# Designing an antibody against the tyrosine loop of a barstar-like protein

The most distinctive feature of this site is a tyrosine that comes right after two prolines in a surface loop. It offers a binder an aromatic ring with nonpolar neighbors. Beside it runs a helix of a very different character, carrying a glutamate, an arginine and an aspartate.

The target is a barstar (barnase inhibitor) domain-containing protein from Flavobacteriales. Barstar itself is known for blocking the ribonuclease barnase. The binder is an antibody Fv, a heavy-chain and a light-chain variable domain. All structures and binding outcomes here come from computation, not from experiment.

Target sequence: MYKTQIDCSEINSKLDFMRAMDKAFVFPPYFGENWGALSECMRDMYWINDSEIVLEIKESNLLIGKLKFEIIAFFEDLRSYLNRSDNQSETSKHFDFVLID

Starting binder: VH: EVQLVESGGGLVQPGRSLRLSCAASGFTFRGHIMHWVRQAPGKGLEWVSGIFKFGDYTGYADSVKGRFTISRDNAKNSLYLQMNSLRAEDTALYYCAKEIKIPGQPIPAMDVWGQGTMVTVSS VL: DIQMTQSPSSVSASVGDRVTITCRATQGIRNYLAWYQQKPGKAPKLLIYAASTLQSGVPSRFSGSGSGTDFTLTISSLQPEDFATYYCQQLYSLPFTFGGGTKVEIK

Predicted structure:
């Protein structure tokens, strides 16, 4: 199981979030710090050998406004995509995220 | 057998547009990062553009940024390059290339190449 | 952008010779380097990825070494089919630039 975390006390912008995710998942060096690049990396995670992936989101109550909505929607969509029983992805990843305050 | 077949090259005047296609077969196209690489006559290789699996992340060489657009249609196993505002220096053989996929190893390389399609930009 | 400098630009060699080709990056690229072989009128062929890992089906006389900024392709005993142009490419950061190429010619 690959278990990692991001700390929302350090996240005040989309760029902060992208950098926190890069650190948490150790993306390839050519990772762009944008939603498209994040989606491509997280829907595949080919550099991670584990099939079970858990992200802990610490201090999640510090996320507010539009950024909170975008982040939560992203992880909900990602979980729905990766955990579908009819997933045609080449990867066999199972993803969940947990809000920890 | 893994195959990449480029098409759509030809002779065009400067300032005009051209669209290249690459038909893929023998592998799961939607699971691979794809690239365009060009080679001017008698010259070396130049990476032009790359596109990730879902088309949400793309890259371009500085020489083509703003003029060229890479795209893919995973349902048709096809890669495209839309080339606008063509210049004489865009004259080259254009290759389609597949990025190698080795589970657990995030180090890319281009393991399968097409035969290329020739683009000549001349008045 | 990361620039890749290959040397020499050409080398004249005989069958059986040891040939060494170098590639230098303008900044550190770890082992994110590939080597390709290209014969006239043909598409490039991948020889080595990850600086030193031999691609399947490539003869063991080819080897790669180096990390960071300085890389070497070695052909331990040149064969007739090895007369070609060789390219390095960095795949560390976009744009994924190639070296200028090294032509290996029969002496």
């Amino acid at each position: 199981m690959y278990k990692t975390q991001i700390d929302c006390s350090e996240i005040n912008s989309k760029l902060d979030f992208m950098r926190a995710m890069d650190k948490a998942f150790v993306f390839p060096p050519y990772f762009g710090e944008n939603w498209g690049a994040l989606s491509e990396c997280m829907r595949d995670m080919y550099w991670i050998n584990d099939s079970e992936i858990v992200l802990e989101i610490k201090e999640s109550n510090l996320l507010i406004g539009k950024l909170k909505f975008e982040i939560i929607a992203f992880f909900e969509d990602l979980r729905s995509y990766l955990n579908r029983s009819d997933n045609q992805s080449e990867t066999s990843k199972h993803f969940d995220f947990v809000l920890i305050d | 057998e893994v195959q990449l077949v480029e098409s759509g090259g030809g002779l065009v005047q400067p300032g005009r547009s051209l669209r290249l296609s690459c038909a893929a077969s023998g592998f799961t196209f939607r699971g691979h990062i794809m690239h365009w690489v060009r080679q001017a006559p008698g010259k070396g290789l130049e990476w032009v553009s790359g596109i990730f699996k879902f088309g949400d992340y793309t890259g371009y060489a500085d020489s083509v940024k703003g003029r060229f657009t890479i795209s893919r249609d995973n349902a048709k196993n096809s890669l495209y390059l839309q080339m606008n505002s063509l210049r004489a220096e865009d004259t080259a053989l254009y290759y389609c290339a597949k990025e190698i996929k080795i589970p657990g190893q995030p180090i890319p390389a281009m393991d399968v190449w097409g035969q290329g399609t020739m683009v000549t930009v001349s008045s | 952008d990361i620039q890749m400098t290959q040397s020499p630009s050409s080398v004249s060699a005989s069958v059986g010779d040891r040939v060494t080709i170098t590639c230098r990056a303008t900044q550190g690229i770890r082992n994110y380097l590939a080597w390709y072989q290209q014969k006239p009128g043909k598409a490039p062929k991948l020889l080595i990825y990850a600086a030193s890992t031999l691609q399947s089906g490539v003869p063991s006389r080819f080897s790669g070494s180096g990390s960071g900024t300085d890389f070497t392709l070695t052909i331990s005993s040149l064969q007739p089919e090895d007369f070609a142009t060789y390219y390095c490419q960095q795949l560390y950061s976009l744009p994924f630039t190639f070296g200028g190429g090294t032509k290996v010619e029969i002496k």

Numbering runs sequentially along each chain as shown. The tyrosine is target Tyr30, following Pro28 and Pro29; the helix carries target Glu40, Arg43 and Asp44. In the starting model, heavy-chain CDR-H2 lies along the helix, CDR-H3 reaches target Tyr46 and Trp47, and the light chain covers Pro29 and Tyr30. Each step below is compared with the baseline, the best design so far.

## Step 1: heavy-chain Phe54→Arg

Phe54 sits in CDR-H2. Its ring packs against target Glu40 and Arg43, and its backbone hydrogen-bonds to Glu40. The change swaps the ring for a long, positively charged chain.

It seems that the Phe54→Arg variant binds the target far less strongly than the baseline, by prediction, so Phe54 stays. The model gives no reliable placement for the new arginine. A likely reason is the loss of the aromatic surface, with a positive charge now near target Arg43.

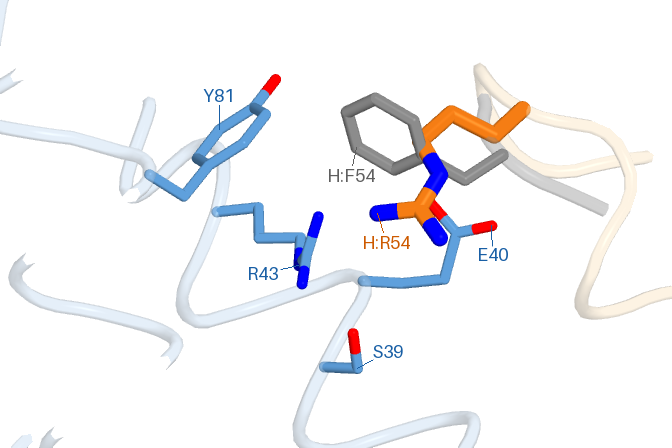
Close-up of heavy-chain Phe54→Arg near target Ser39, Glu40, Arg43 and Tyr81, with the old side chain in gray, the new one in orange and target residues in blue. Each close-up shows one of several predicted models, with close polar atoms joined by dashes; a bond that most other predictions lack is treated as absent in the text.

## Step 2: heavy-chain Phe52→Met

Phe52, also in CDR-H2, packs on target Tyr30 and Glu40, bridging loop and helix. Methionine is still nonpolar, but flexible and without a ring.

With Phe52→Met in place, predicted binding to the target is weaker than for the baseline, and the change is not kept. Again the new side chain cannot be placed with confidence. Losing an aromatic partner for Tyr30 may be the cause.

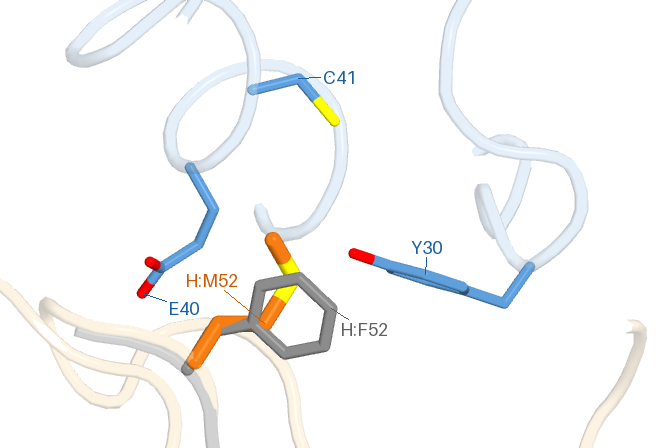
Close-up of heavy-chain Phe52→Met near target Tyr30, Glu40 and Cys41.

## Step 3: heavy-chain Pro106→Lys

Pro106 is in CDR-H3, where it packs on target Tyr46 and Trp47. Lysine brings a longer chain and a positive charge.

The computed entry for Pro106→Lys lists its effect on binding as favorable, and Lys106 joins the baseline. In the model its side chain hydrogen-bonds to the backbone of target Val26, while its own backbone hydrogen-bonds to Tyr46. It still packs on Tyr46 and Trp47, and adds Pro28. The extra polar contacts probably help.

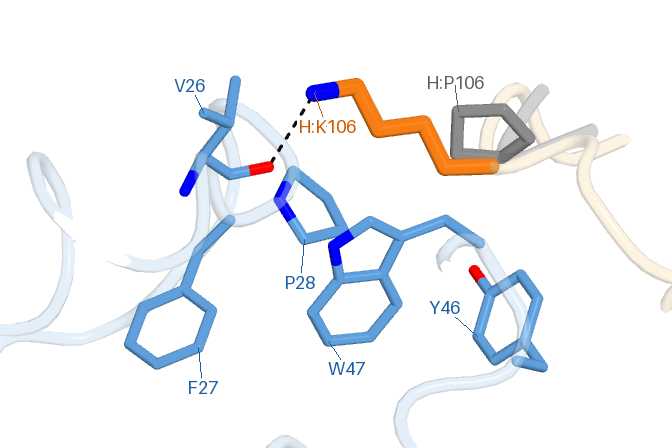
Close-up of heavy-chain Pro106→Lys near target Val26, Phe27, Pro28, Tyr46 and Trp47.

## Step 4: heavy-chain Thr28→Asn and Arg30→Lys

Both residues are in CDR-H1, at the rim. Thr28 only grazes target Glu90, and Arg30 holds no steady contact in the current baseline. The two changes are made together.

The Thr28→Asn, Arg30→Lys variant: no predicted gain, no predicted loss. The baseline stands. Asn28 now hydrogen-bonds to Glu90, while Lys30 still finds no lasting partner. One new polar contact at the edge may simply be worth little here.

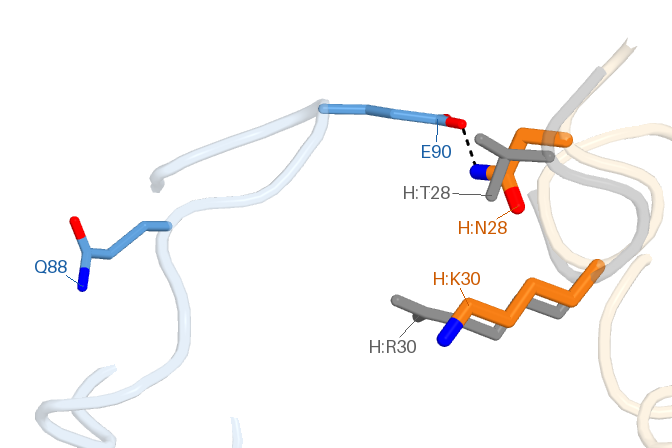
Close-up of heavy-chain Thr28→Asn and Arg30→Lys near target Gln88 and Glu90.

## Step 5: heavy-chain Phe54→Arg, on the new baseline

The change from the first step returns, this time alongside Lys106. Phe54 still packs on target Glu40 and Arg43, now touches Tyr81 as well, and keeps its backbone hydrogen bond to Glu40.

The Phe54→Arg mutant should, by prediction, bind the target far less avidly than the baseline, which remains unchanged. The arginine again has no dependable position. The same inference fits: this spot seems to favor a ring over a positive charge.

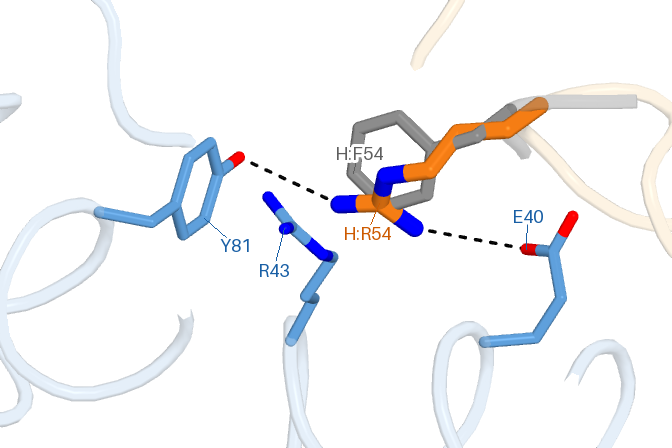
Close-up of heavy-chain Phe54→Arg on the updated baseline, near target Glu40, Arg43 and Tyr81.

## Step 6: heavy-chain Asp56→Met and Gly104→Leu

Asp56, in CDR-H2, has mixed surroundings: a salt bridge with target Arg43, but also the like charge of Glu40 close by. It packs on Gly36 and Glu40 and makes a backbone hydrogen bond to Glu40. Gly104, in CDR-H3, shares a backbone-to-backbone hydrogen bond with target Tyr46.

It seems that the double variant binds the target more strongly than the baseline, according to the model, and both changes are carried forward. Met56 keeps the packing and the backbone bond but gives up the salt bridge. Leu104 exchanges its bond to Tyr46 for packing on Trp47 and Asn49. Relief from repulsion at Glu40 and added nonpolar surface could each contribute; this pairing cannot separate them.

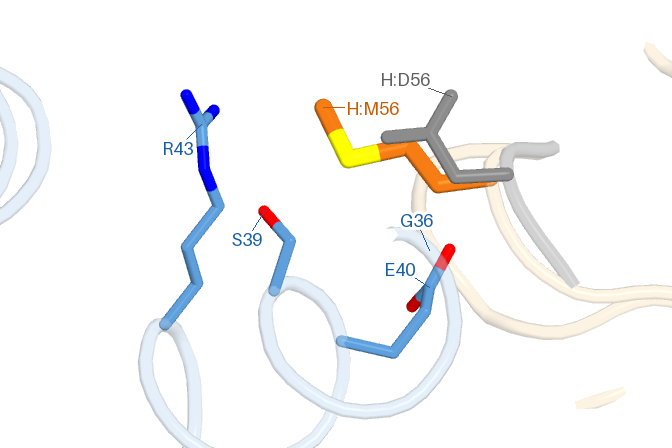
Close-up of heavy-chain Asp56→Met, made together with Gly104→Leu, near target Gly36, Ser39, Glu40 and Arg43.

## Step 7: heavy-chain Gln105→Ser

Gln105 lies between Leu104 and Lys106 in CDR-H3 and makes only marginal contact with target Tyr46. Serine is smaller but still polar.

With Gln105→Ser in place, modelled binding to the target is stronger than for the baseline, so Ser105 is kept. Yet its contact with Tyr46 is as marginal as before, and the contacts do not explain the gain.

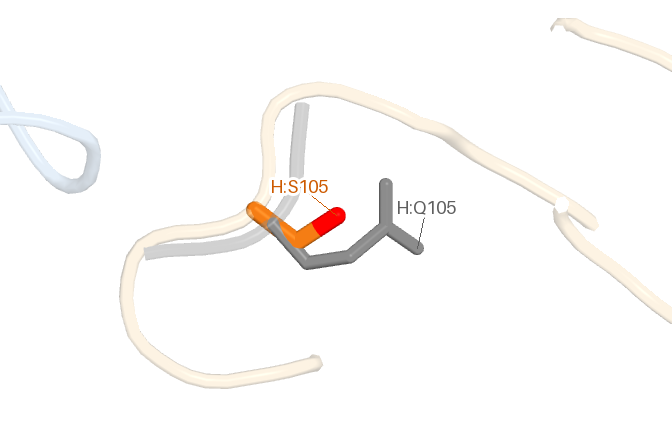
Close-up of heavy-chain Gln105→Ser, with no target residue close enough to be drawn.

## Step 8: heavy-chain Pro108→Leu

Pro108, further along CDR-H3, packs on target Tyr30. Leucine is also nonpolar, but larger and more flexible.

The entry for Pro108→Leu lists its predicted effect on binding as favorable, and Leu108 enters the baseline. It packs on Tyr30 as proline did. Elsewhere, heavy-chain Tyr57 gains packing on Glu40 and light-chain Arg30 on Pro29, while Phe54 loses Tyr81. A bulkier nonpolar side chain against the tyrosine may account for the improvement.

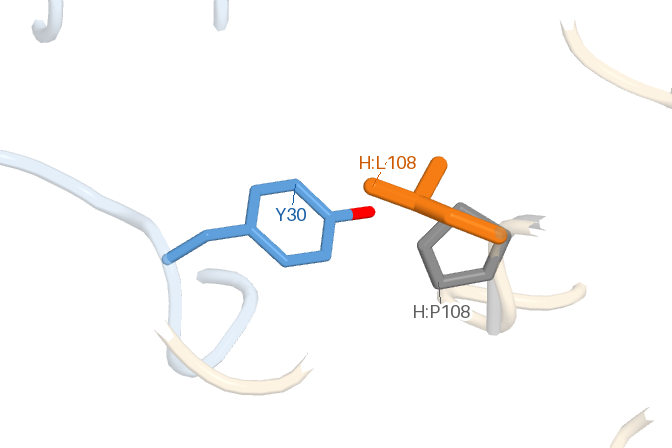
Close-up of heavy-chain Pro108→Leu near target Tyr30.

## Step 9: light-chain Tyr92→Phe and Ser93→Thr

These neighbors are in CDR-L3. Tyr92 packs on target Pro29 and shares a backbone-to-backbone hydrogen bond with Tyr30; Ser93 makes slight contact with Tyr30. The pair of changes removes one hydroxyl and adds a methyl group.

The Tyr92→Phe, Ser93→Thr variant: no gain, no loss, as predicted by the model. The baseline is retained. Phe92 keeps both of its contacts, and Thr93 grazes Pro29 as well as Tyr30. The ring at 92 seems to matter more than its hydroxyl.

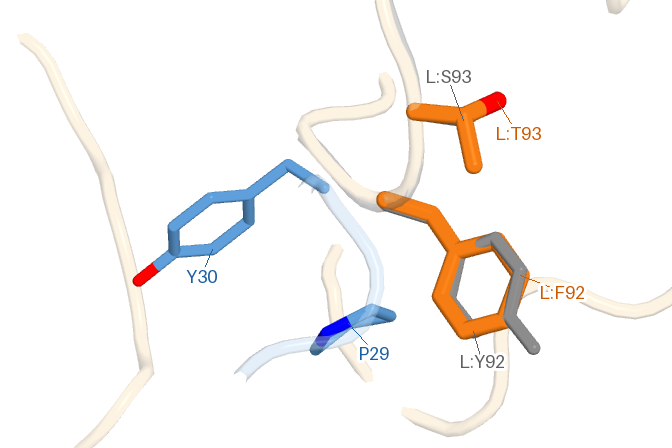
Close-up of light-chain Tyr92→Phe and Ser93→Thr near target Pro29 and Tyr30.

## Step 10: light-chain Leu91→Thr

Leu91, also in CDR-L3, only brushes target Tyr30. Threonine is smaller and more polar.

The Leu91→Thr mutant should bind the target just as the baseline does, by prediction, and is not adopted. Thr91 makes the same faint contact, which fits a position with little direct role.

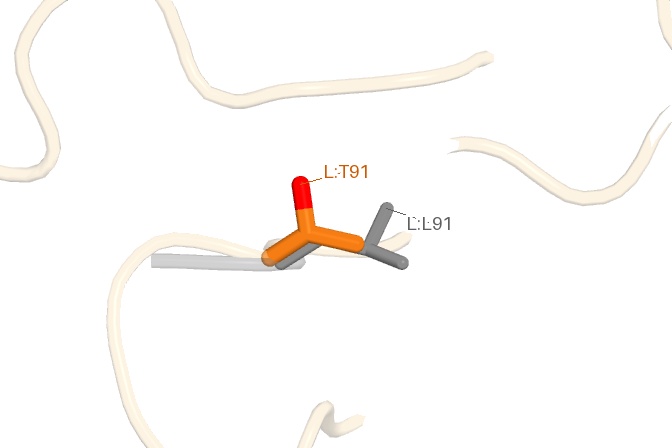
Close-up of light-chain Leu91→Thr, with no target residue close enough to be drawn.

## Step 11: light-chain Phe96→Leu

Phe96 closes CDR-L3 and packs on target Tyr30. Leucine stays nonpolar but lacks the ring.

It seems that the Phe96→Leu variant binds the target far less strongly than the baseline, in the model's estimate, so Phe96 remains. Leu96 still packs on Tyr30, but the surroundings shift: heavy-chain Tyr57 loses its hydrogen bond to the Tyr30 backbone and its packing on Glu40, and Lys106 loses a backbone bond to Tyr30. New contacts appear from heavy-chain Glu99, Leu104 and Leu108 without making up the difference. The missing aromatic ring is the likely root.

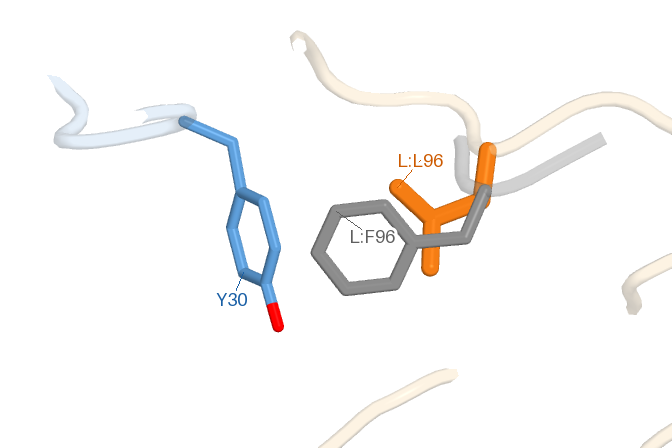
Close-up of light-chain Phe96→Leu near target Tyr30.

## Step 12: heavy-chain Phe54→Trp

Phe54 again packs on target Glu40 and Arg43, with its backbone bonded to Glu40. Tryptophan is a larger ring system that can also hydrogen-bond.

With Phe54→Trp in place, computed binding to the target is about the same as for the baseline, which is left as it was. Trp54 keeps the old contacts, adds packing on Asp44 and Tyr81, and hydrogen-bonds to Tyr81. Light-chain Arg30 loses its packing on Pro29, which may offset part of that.

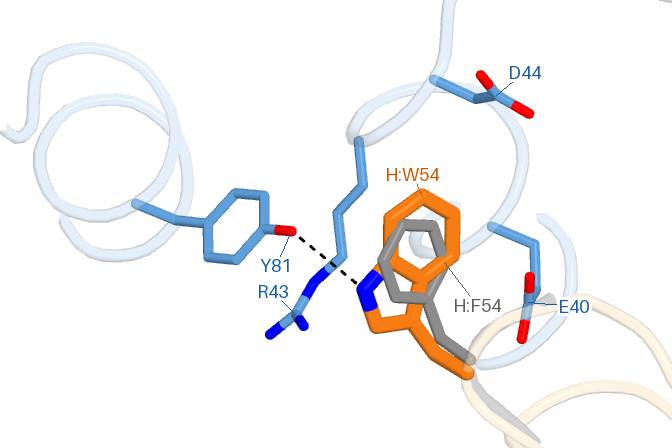
Close-up of heavy-chain Phe54→Trp near target Glu40, Arg43, Asp44 and Tyr81.

## Step 13: heavy-chain Met56→Ser

Met56 packs on target Gly36, Glu40 and Arg43 and keeps a backbone hydrogen bond to Glu40. Serine is small, polar and uncharged.

The entry for Met56→Ser lists its predicted effect on binding as null, and Met56 stays. Ser56 packs only on Gly36, but its side chain hydrogen-bonds to Glu40 and to the backbone of Gly36. Polar contacts appear to replace the lost nonpolar ones.

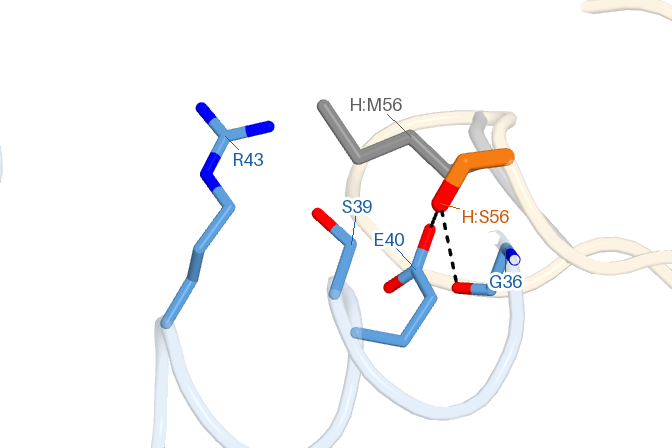
Close-up of heavy-chain Met56→Ser near target Gly36, Ser39, Glu40 and Arg43.

## Step 14: light-chain Ser93→Val

Ser93 has only its slight contact with target Tyr30. Valine makes it nonpolar and bulkier.

The Ser93→Val variant: no gain and no loss expected. It is set aside. Val93 grazes Pro29 and Tyr30, while light-chain Arg30 loses its packing on Pro29. The contact at 93 seems too light for side-chain polarity to matter much.

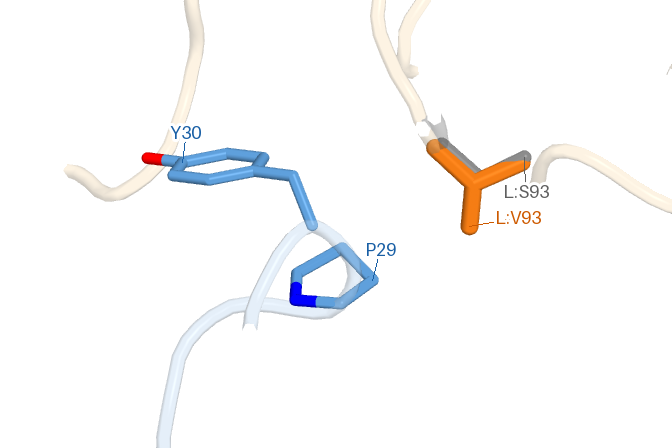
Close-up of light-chain Ser93→Val near target Pro29 and Tyr30.

## Step 15: heavy-chain Phe52→Tyr

Phe52 packs on target Tyr30 and Glu40. Tyrosine keeps the ring and adds a hydroxyl.

The Phe52→Tyr mutant should, by prediction, bind the target less avidly than the baseline, so phenylalanine is retained. Tyr52 holds the packing and gains a side-chain hydrogen bond to the Tyr30 backbone. But heavy-chain Tyr57 loses its bonds to the backbones of Tyr30 and Gly32, along with its packing on Glu40. The added hydroxyl probably costs more than it brings.

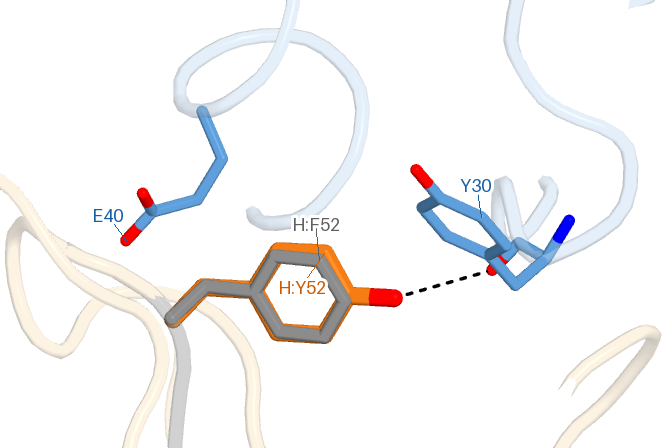
Close-up of heavy-chain Phe52→Tyr near target Tyr30 and Glu40.

## Step 16: heavy-chain Phe54→Tyr

At position 54, the baseline ring packs on target Glu40 and Arg43, beside the backbone bond to Glu40. This change adds only a hydroxyl.

It seems that the Phe54→Tyr variant binds the target about as strongly as the baseline, on the computed evidence, and it is not carried forward. Tyr54 keeps those contacts and gains packing and a hydrogen bond with Tyr81, while Met56 loses its packing on Arg43. Gain and loss may roughly cancel.

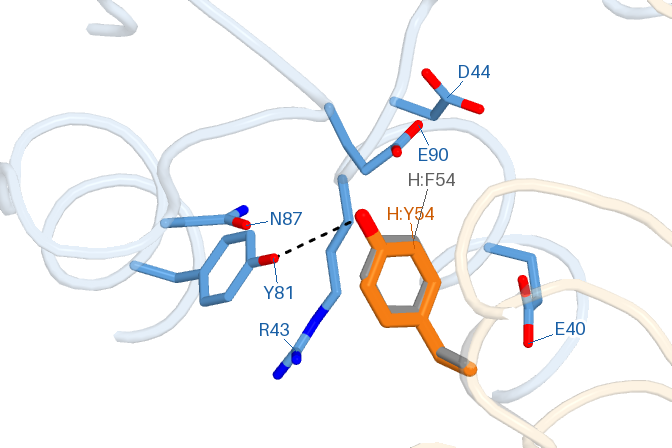
Close-up of heavy-chain Phe54→Tyr near target Glu40, Arg43, Asp44, Tyr81, Asn87 and Glu90.

## Step 17: light-chain Tyr32→Phe

Tyr32, in CDR-L1, packs on target Pro29 and Tyr30. Phenylalanine removes its hydroxyl.

With Tyr32→Phe in place, predicted binding to the target is about the same as for the baseline, and Tyr32 stays. Phe32 packs on the same two residues, which suggests that the ring does most of the work.

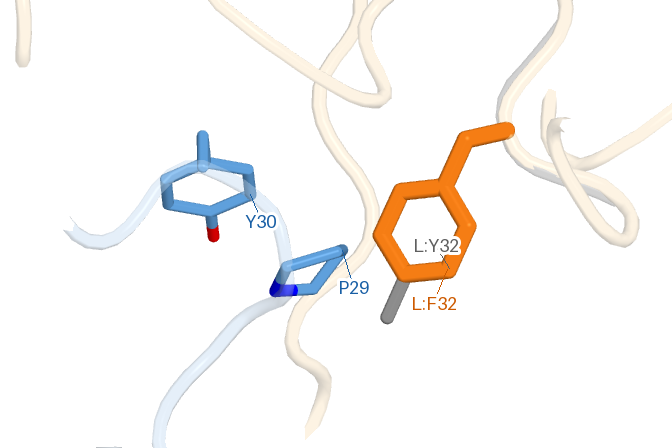
Close-up of light-chain Tyr32→Phe near target Pro29 and Tyr30.

## Step 18: light-chain Tyr92→His

Tyr92 packs on target Pro29 and pairs backbone-to-backbone with Tyr30. Histidine is a smaller, more polar ring.

The entry for Tyr92→His lists its modelled effect on binding as null, and the baseline keeps Tyr92. His92 preserves both contacts, in line with a position that accepts different rings.

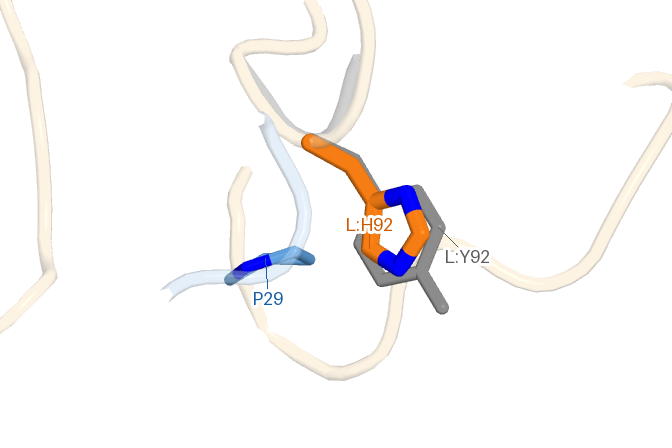
Close-up of light-chain Tyr92→His near target Pro29.

## The best design

The best design is the baseline set at step 8. It differs from the start by five heavy-chain changes: Asp56→Met, Gly104→Leu, Gln105→Ser, Pro106→Lys and Pro108→Leu. Its predicted binding is far stronger than that of the starting design.

Final binder: VH: EVQLVESGGGLVQPGRSLRLSCAASGFTFRGHIMHWVRQAPGKGLEWVSGIFKFGMYTGYADSVKGRFTISRDNAKNSLYLQMNSLRAEDTALYYCAKEIKIPLSKILAMDVWGQGTMVTVSS VL: DIQMTQSPSSVSASVGDRVTITCRATQGIRNYLAWYQQKPGKAPKLLIYAASTLQSGVPSRFSGSGSGTDFTLTISSLQPEDFATYYCQQLYSLPFTFGGGTKVEIK

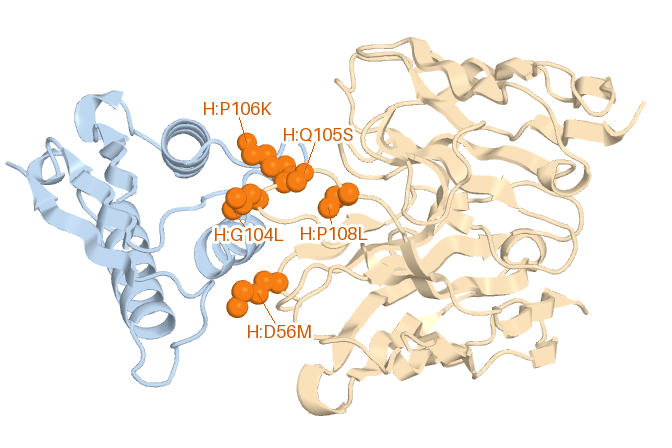
The whole final complex, with the target in pale blue, the binder in pale orange and the side chains that differ from the start as orange spheres.

## What this target wants from a binder

The predictions favor aromatic side chains around target Tyr30 and along the neighboring helix, though not the same ones everywhere. Heavy-chain position 52 favors phenylalanine: both methionine and tyrosine are predicted to be worse. Position 54 accepts phenylalanine, tyrosine or tryptophan about equally, but arginine is predicted to be far worse on both baselines tried. Light-chain position 96 also favors phenylalanine, with a large predicted loss for leucine.

In CDR-H3, the predictions favor lysine over proline at 106, where it can reach the Val26 backbone and pack among nonpolar neighbors, and leucine over proline at 108, against Tyr30. Serine is preferred to glutamine at 105, for reasons the contacts leave open.

At heavy-chain position 56, methionine and serine are predicted to perform alike, so an uncharged residue facing Glu40 looks suitable. Whether removing the aspartate helped is uncertain, because it changed together with Gly104→Leu; the value of Leu104 carries the same doubt.

The light chain is more forgiving at 32, where tyrosine and phenylalanine come out even, and at 92, where histidine does as well as tyrosine; phenylalanine there also held level, though tested only with a change at 93. Positions 91 and 93, like the CDR-H1 rim, offered no predicted gain in the changes tried.

Heavy-chain Lys53, which forms a salt bridge with target Asp44, and Tyr57, which hydrogen-bonds to the backbones of Tyr30 and Gly32, were never varied. Their contacts make them sensible to preserve, but their importance is untested even in the model. Above all, the predictions advise against putting a positive charge at heavy-chain 54 or giving up the ring at heavy-chain 52 or light-chain 96.